Q: The target is a DUF3846 domain-containing protein from Rhizobium.

Target sequence: MPKAKSYLLNTASGTIRTVMLPARNRTKHIHELIGSDMVDVVRVKDSHLVYADNNRLADGLPSVTDLKGHPSPFAGNLLIVGNDESSETASVSASIDDVASWFTIIRPVFLPVFETVRESQSVEVRVIRLDVRIERSAPSVIG

Starting binder: RRIDEREALDALDRSDDAVLVVVDDDDETLEVYRYVRLGDVLIVAASLRDKNRPDAEPLHFLSRFRVTVDADDDDVDVEELPPAVLFRR

A: All structures and binding outcomes here are computed predictions, and none comes from an experiment.

Q: What do the binder substitutions Asp25Glu, Arg37Lys and Leu62Ile do together?

A: Predicted binding is essentially unchanged, so the starting design remains the reference. Loop residue 25 loses its salt bridge to target Arg136, and Lys37 rests against target Val125 instead of hydrogen-bonding to its backbone. Ile62 keeps leucine's backbone pairing with target Leu61.

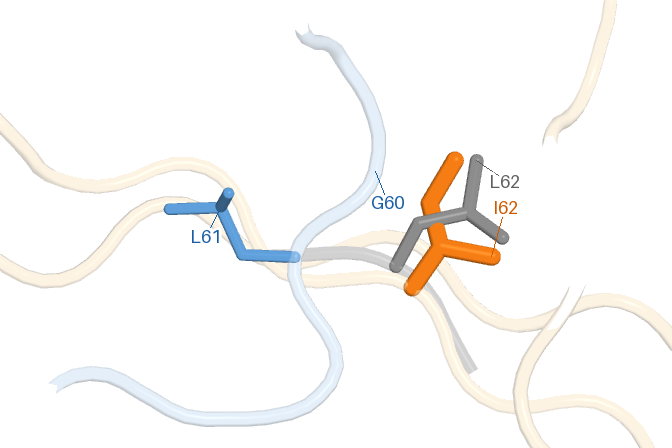
Leu62Ile beside target Gly60 and Leu61, with the old side chain gray, the new one orange and target residues blue. These views use one predicted model apiece and draw its polar contacts as dashes; the text goes by what most predictions agree on, which may be fewer bonds.

Q: What about Arg37Phe?

A: It is predicted to improve binding and becomes the reference. On the binder's second strand, arginine's hydrogen bond to the backbone of target Val125 gives way to a ring lying against target Phe114 and Val127. Covering these nonpolar side chains is probably worth more than that bond.

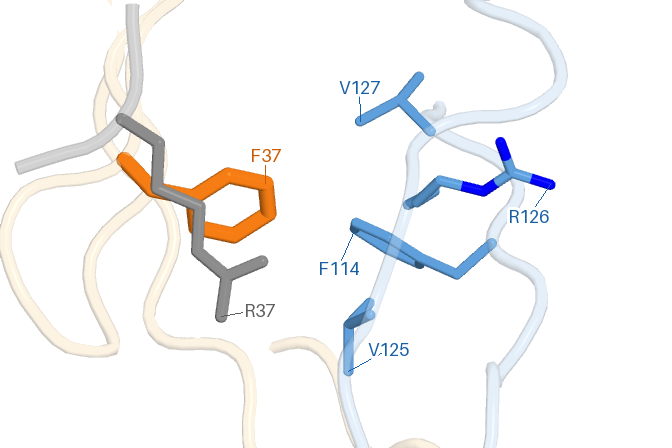
Arg37Phe with target Phe114, Val125, Arg126 and Val127.

Q: How do Phe61Met, Leu62Val and Glu80Gln fare?

A: Computed binding goes down sharply, and the variant is dropped. Phe61, on the fourth strand, touches target Leu61 through Val64 as well as Pro108, whereas methionine reaches only Pro108 and Phe110. Val62 loses the backbone pairing with target Leu61, and Gln80 the salt bridge to target Arg107. The binder also repositions, and no single substitution can be blamed.

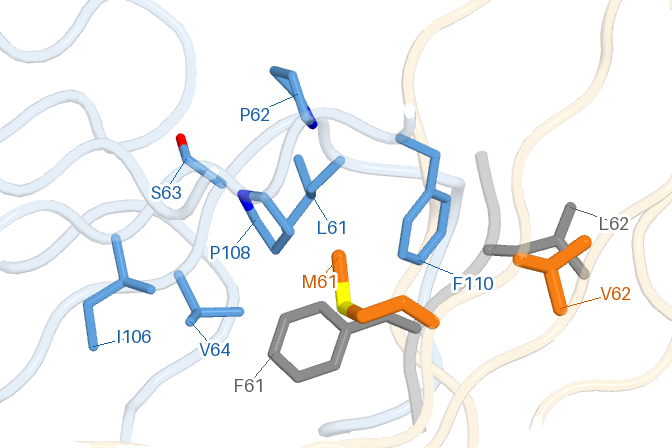
Phe61Met and Leu62Val with target Leu61 through Val64, Pro108 and Phe110.

Q: And Phe37His with Arg89Val?

A: This variant is a poorer predicted binder, so the reference stands. The smaller, more polar histidine only grazes target Phe114, Val125 and Val127. That seems likelier to matter than the terminal residue losing its faint contact with target Asp59.

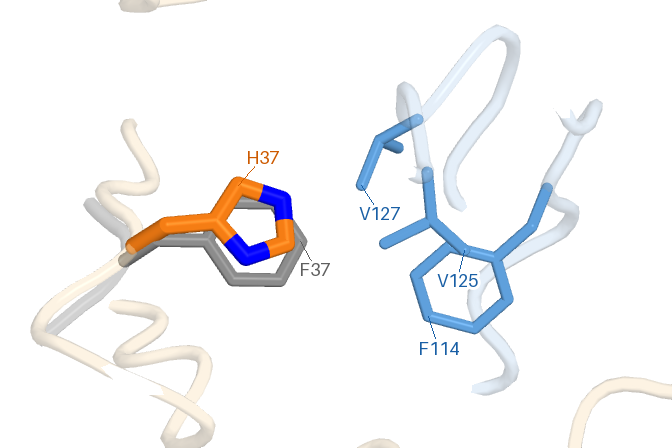
Phe37His with target Phe114, Val125 and Val127.

Q: What happens with Val76Ile?

A: The predicted effect is neutral, and valine stays. This fifth-strand residue keeps its contact with target Phe114 and adds target Thr116, but the extra reach brings no evident benefit.

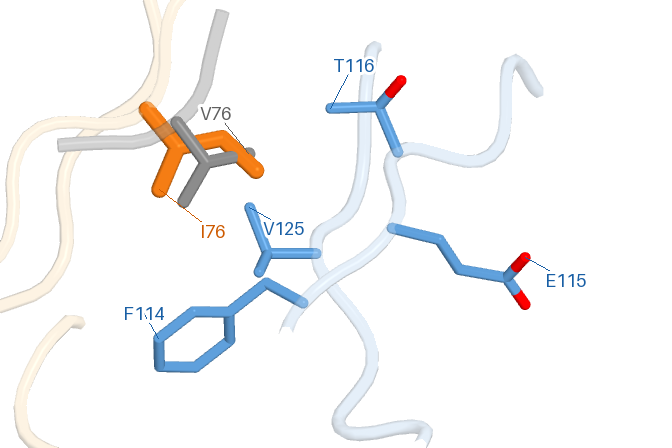
Val76Ile with target Phe114, Glu115, Thr116 and Val125.

Q: What does Phe37Gly do?

A: It is predicted to impair binding and is set aside. Removing the side chain removes the contacts with target Phe114 and Val127, which suggests that the ring contributes. Glycine's flexibility may also weaken the strand.

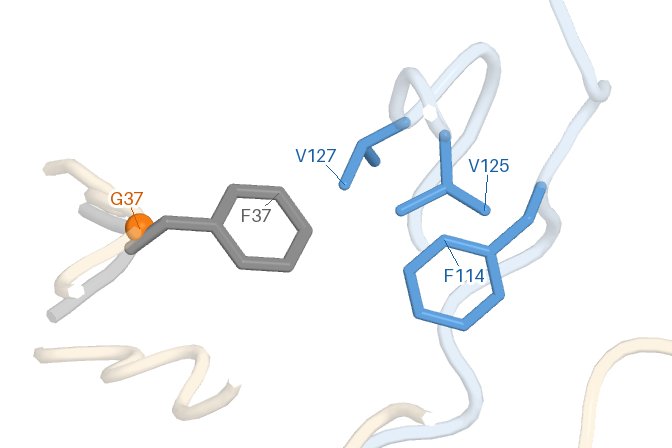
Phe37Gly with target Phe114, Val125 and Val127.

Q: How about Leu62Met with Glu80Trp?

A: Computed binding holds level, and neither is kept. Like leucine, Met62 touches target Gly60 and pairs with the backbone of target Leu61. Trp80 gives up the salt bridge to target Arg107, which may be dispensable or offset by a new one between binder Arg53 and target Asp66.

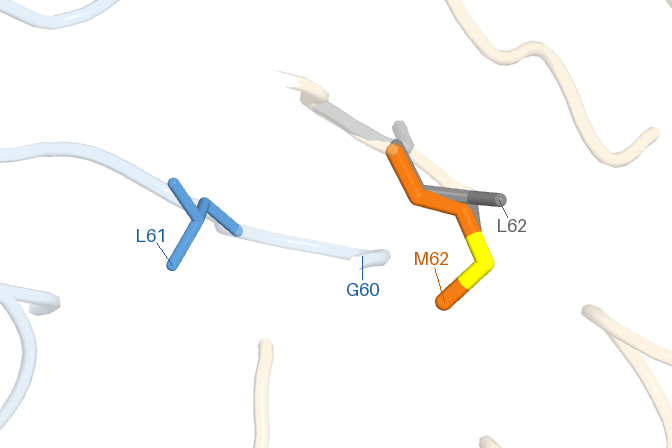
Leu62Met with target Gly60 and Leu61.

Q: What follows from Leu48Met, Ser63Asp and Phe65Glu?

A: The variant is far inferior by the score and is discarded. In the reference, Leu48 meets target Ile134, Ser63 meets target Phe110, and Phe65 covers target Phe110 and Pro112. The variant cannot be placed reliably, so its contacts are unknown. Putting carboxylates against a nonpolar surface is a plausible cause, since they would shed water without finding a partner.

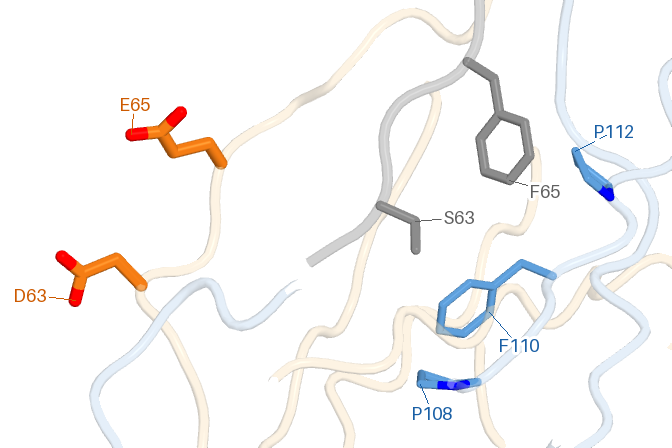
Phe65Glu and Ser63Asp, overlaid on the reference pose, with target Pro108, Phe110 and Pro112.

Q: And Glu28Trp with Leu42Phe?

A: Computed binding goes up, making this the reference. On the second strand, residue 28 trades a salt bridge with target Arg136 for contact with target Ile106. On the third, Phe42 meets the same target Pro112, Phe114 and Val127 as leucine, with a broader side chain. Binder Val21, Val23 and Leu30 also gain nonpolar contacts. Greater hydrophobic burial probably helps, though the credit cannot be divided.

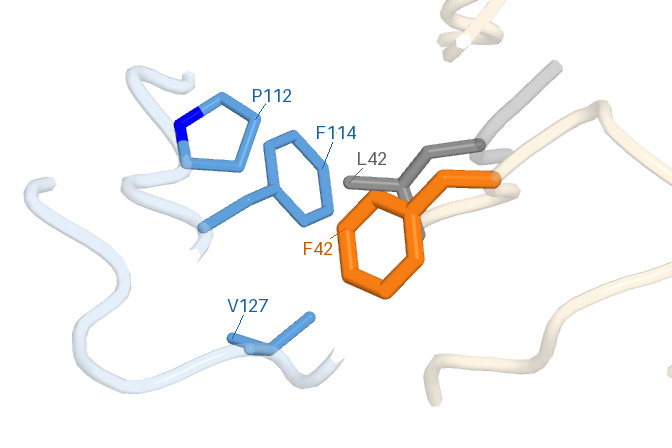
Leu42Phe with target Pro112, Phe114 and Val127.

Q: What do Asp25Tyr, Leu30Ile and Leu86Pro bring?

A: Predicted binding stays about the same, so none carries forward. Tyr25 leaves target Arg136 to lie against target Ile134 and hydrogen-bond to its backbone, while binder Asp26 takes over the salt bridge. Ile30 loses target Pro108, and Pro86 loses leucine's light contact with target Asp59 through Leu61. Gains and losses may cancel.

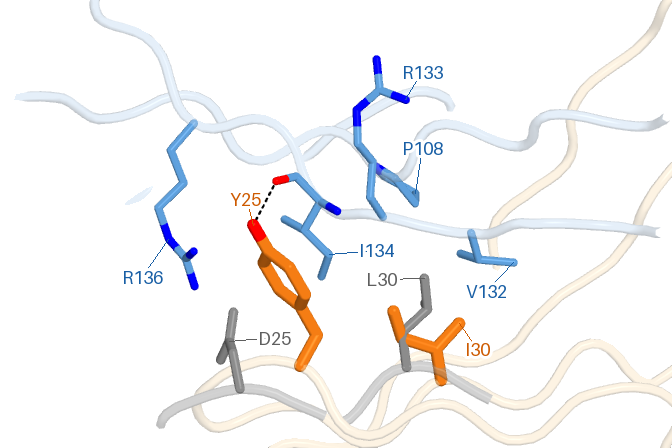
Leu30Ile and Asp25Tyr with target Pro108, Val132, Arg133, Ile134 and Arg136.

Q: What if Asp25Tyr comes with Phe37Met and Phe61Lys?

A: The predicted effect is negative, and the reference is retained. The binder sits differently, with Tyr25 against target Ile106 and Ile134 in place of its salt bridge, and Met37 adding target Val125 to Phe114. Lys61 keeps only target Pro62 from the ring's broad footprint. A charge in that largely nonpolar site is a likely culprit, though it is not isolated.

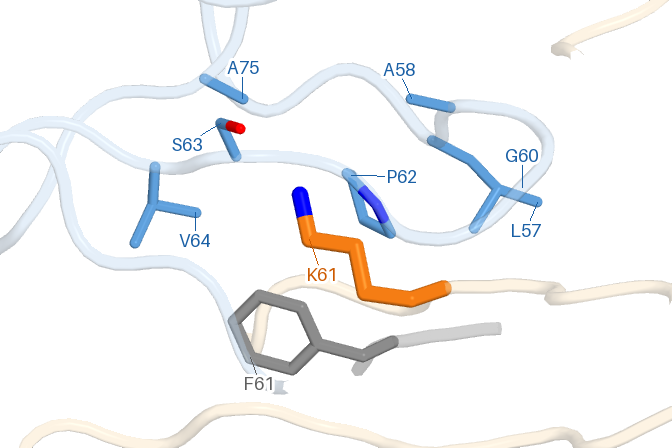
Phe61Lys with nearby target residues, including Pro62, Ser63 and Val64.

Q: How do Phe37Pro and Phe42Leu compare?

A: Together they are predicted to impair binding, so both phenylalanines stay. Pro37 loses target Phe114 and lacks the backbone NH used in strand pairing. Leu42 still reaches target Pro112, Phe114 and Val127, but with a smaller side chain. Either could contribute.

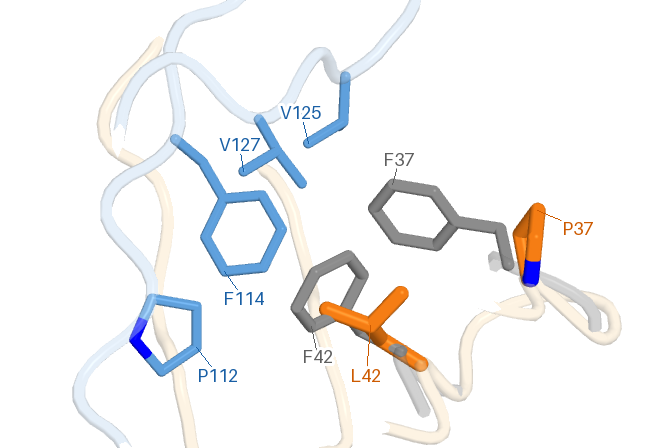
Phe42Leu and Phe37Pro with target Pro112, Phe114, Val125 and Val127.

Q: And Phe37Lys with Asp74Gly?

A: The variant is level by the score and is not adopted. Lys37 leaves target Phe114 and only brushes Val125. Gly74 loses the salt bridge to target Arg118 but forms a hydrogen bond from its backbone to target Thr116. The contacts do not explain why losing the ring is tolerated here, though Phe42, which also covers Phe114, might cushion the loss.

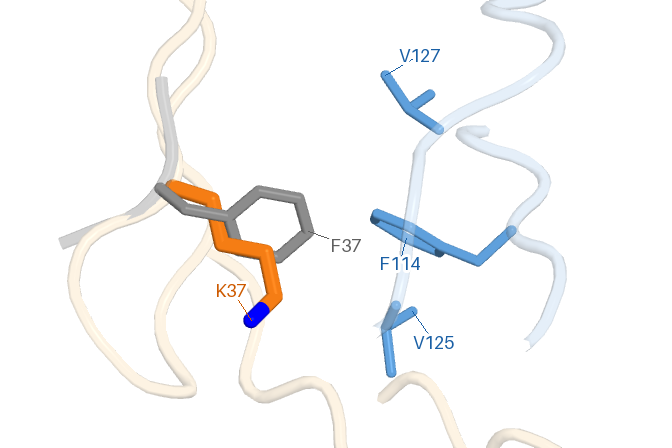
Phe37Lys with target Phe114, Val125 and Val127.

Q: What about Asp25Leu with Phe87Arg?

A: Computed binding hardly moves, leaving the reference in place. Leu25 exchanges the salt bridge to target Arg136 for contact with target Ile134, again suggesting that this charge pair is replaceable. Arg87, in the tail, skims target Leu57 and Asp59, where phenylalanine has no lasting contact.

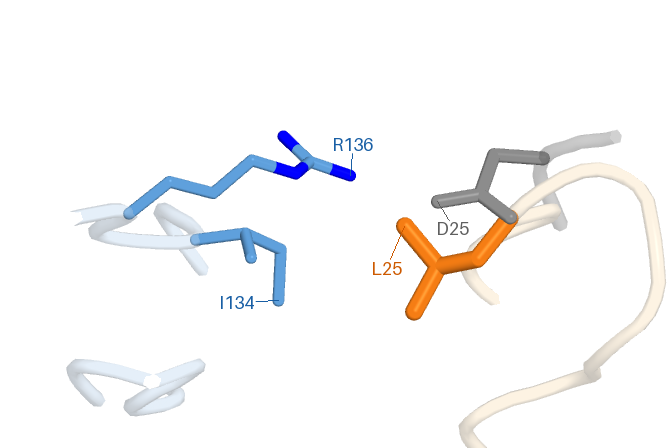
Asp25Leu, with the old binder overlaid on the new pose, beside target Ile134 and Arg136.

Q: What does Leu62Phe do?

A: It has no clear predicted effect, and leucine stays. The ring still touches target Gly60 but loses the backbone pairing with target Leu61, while binder Asp27 gains a salt bridge to target Arg136. Extra bulk here appears to offer little.

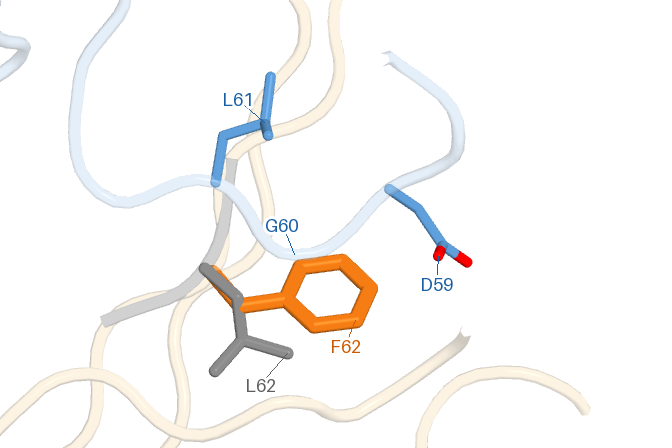
Leu62Phe with target Asp59, Gly60 and Leu61.

Q: And Val21Ala, Asp50Arg and Glu57Leu?

A: This variant is a better predicted binder and becomes the reference. Arg50, on the third strand, forms a salt bridge with target Asp66, where aspartate makes no lasting contact. Loop residue Leu57 newly grazes target Ser72, while Ala21 loses target Leu130 and only just reaches Val132. The binder resettles, bringing Trp28 against target Asp66 too. The new charge pair is a plausible source of the gain, but it is not isolated.

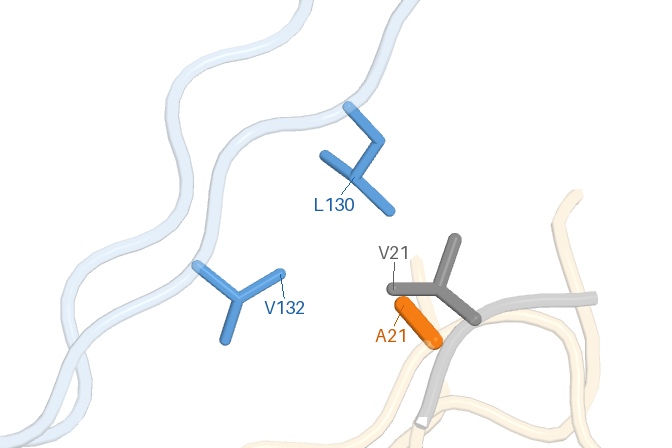
Val21Ala with target Leu130 and Val132.

Q: Which design is best overall?

A: That last variant, which carries Val21Ala, Glu28Trp, Arg37Phe, Leu42Phe, Asp50Arg and Glu57Leu. It is a far better predicted binder than the start, with a confidently modelled interface.

Final binder: RRIDEREALDALDRSDDAVLAVVDDDDWTLEVYRYVFLGDVFIVAASLRRKNRPDALPLHFLSRFRVTVDADDDDVDVEELPPAVLFRR

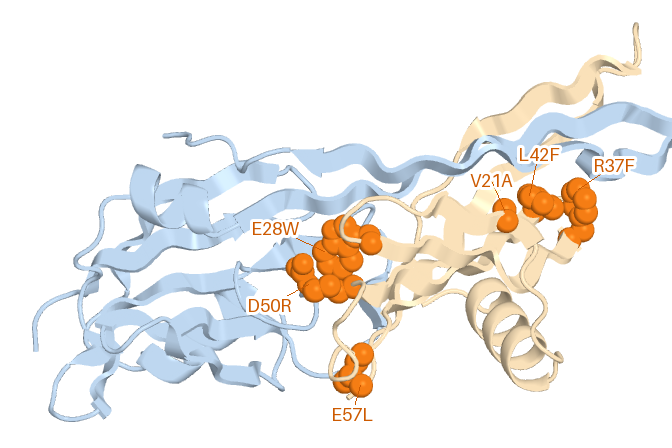
The whole final complex, with the target pale blue, the binder pale orange and side chains that differ from the start as orange spheres.

Q: What does this target want from a binder?

A: The predictions favor broad nonpolar coverage of the target's strands. Binder Phe37, Phe42 and Phe65 cover the surface formed by target Phe110, Pro112, Phe114, Val125 and Val127. Binder Phe61 lies against target Val64, Pro108 and Phe110, while Trp28 and Leu30 extend the coverage to target Ile106, Val132 and Ile134. Only phenylalanine at 37 shows a benefit in isolation, and even it can give way to lysine when Gly74 accompanies it.

At the edges, the favored design pairs binder Arg50 with target Asp66, and binder acids with target Arg118 and Arg136, though those acids seem replaceable. Binder positions 25, 62 and 76 accept some variation without predicted gain.

The predictions argue against glycine at binder position 37. Less directly, since these come in combinations, they disfavor histidine or proline there, replacing Phe61, and placing acids at 63 and 65 against the target's nonpolar face.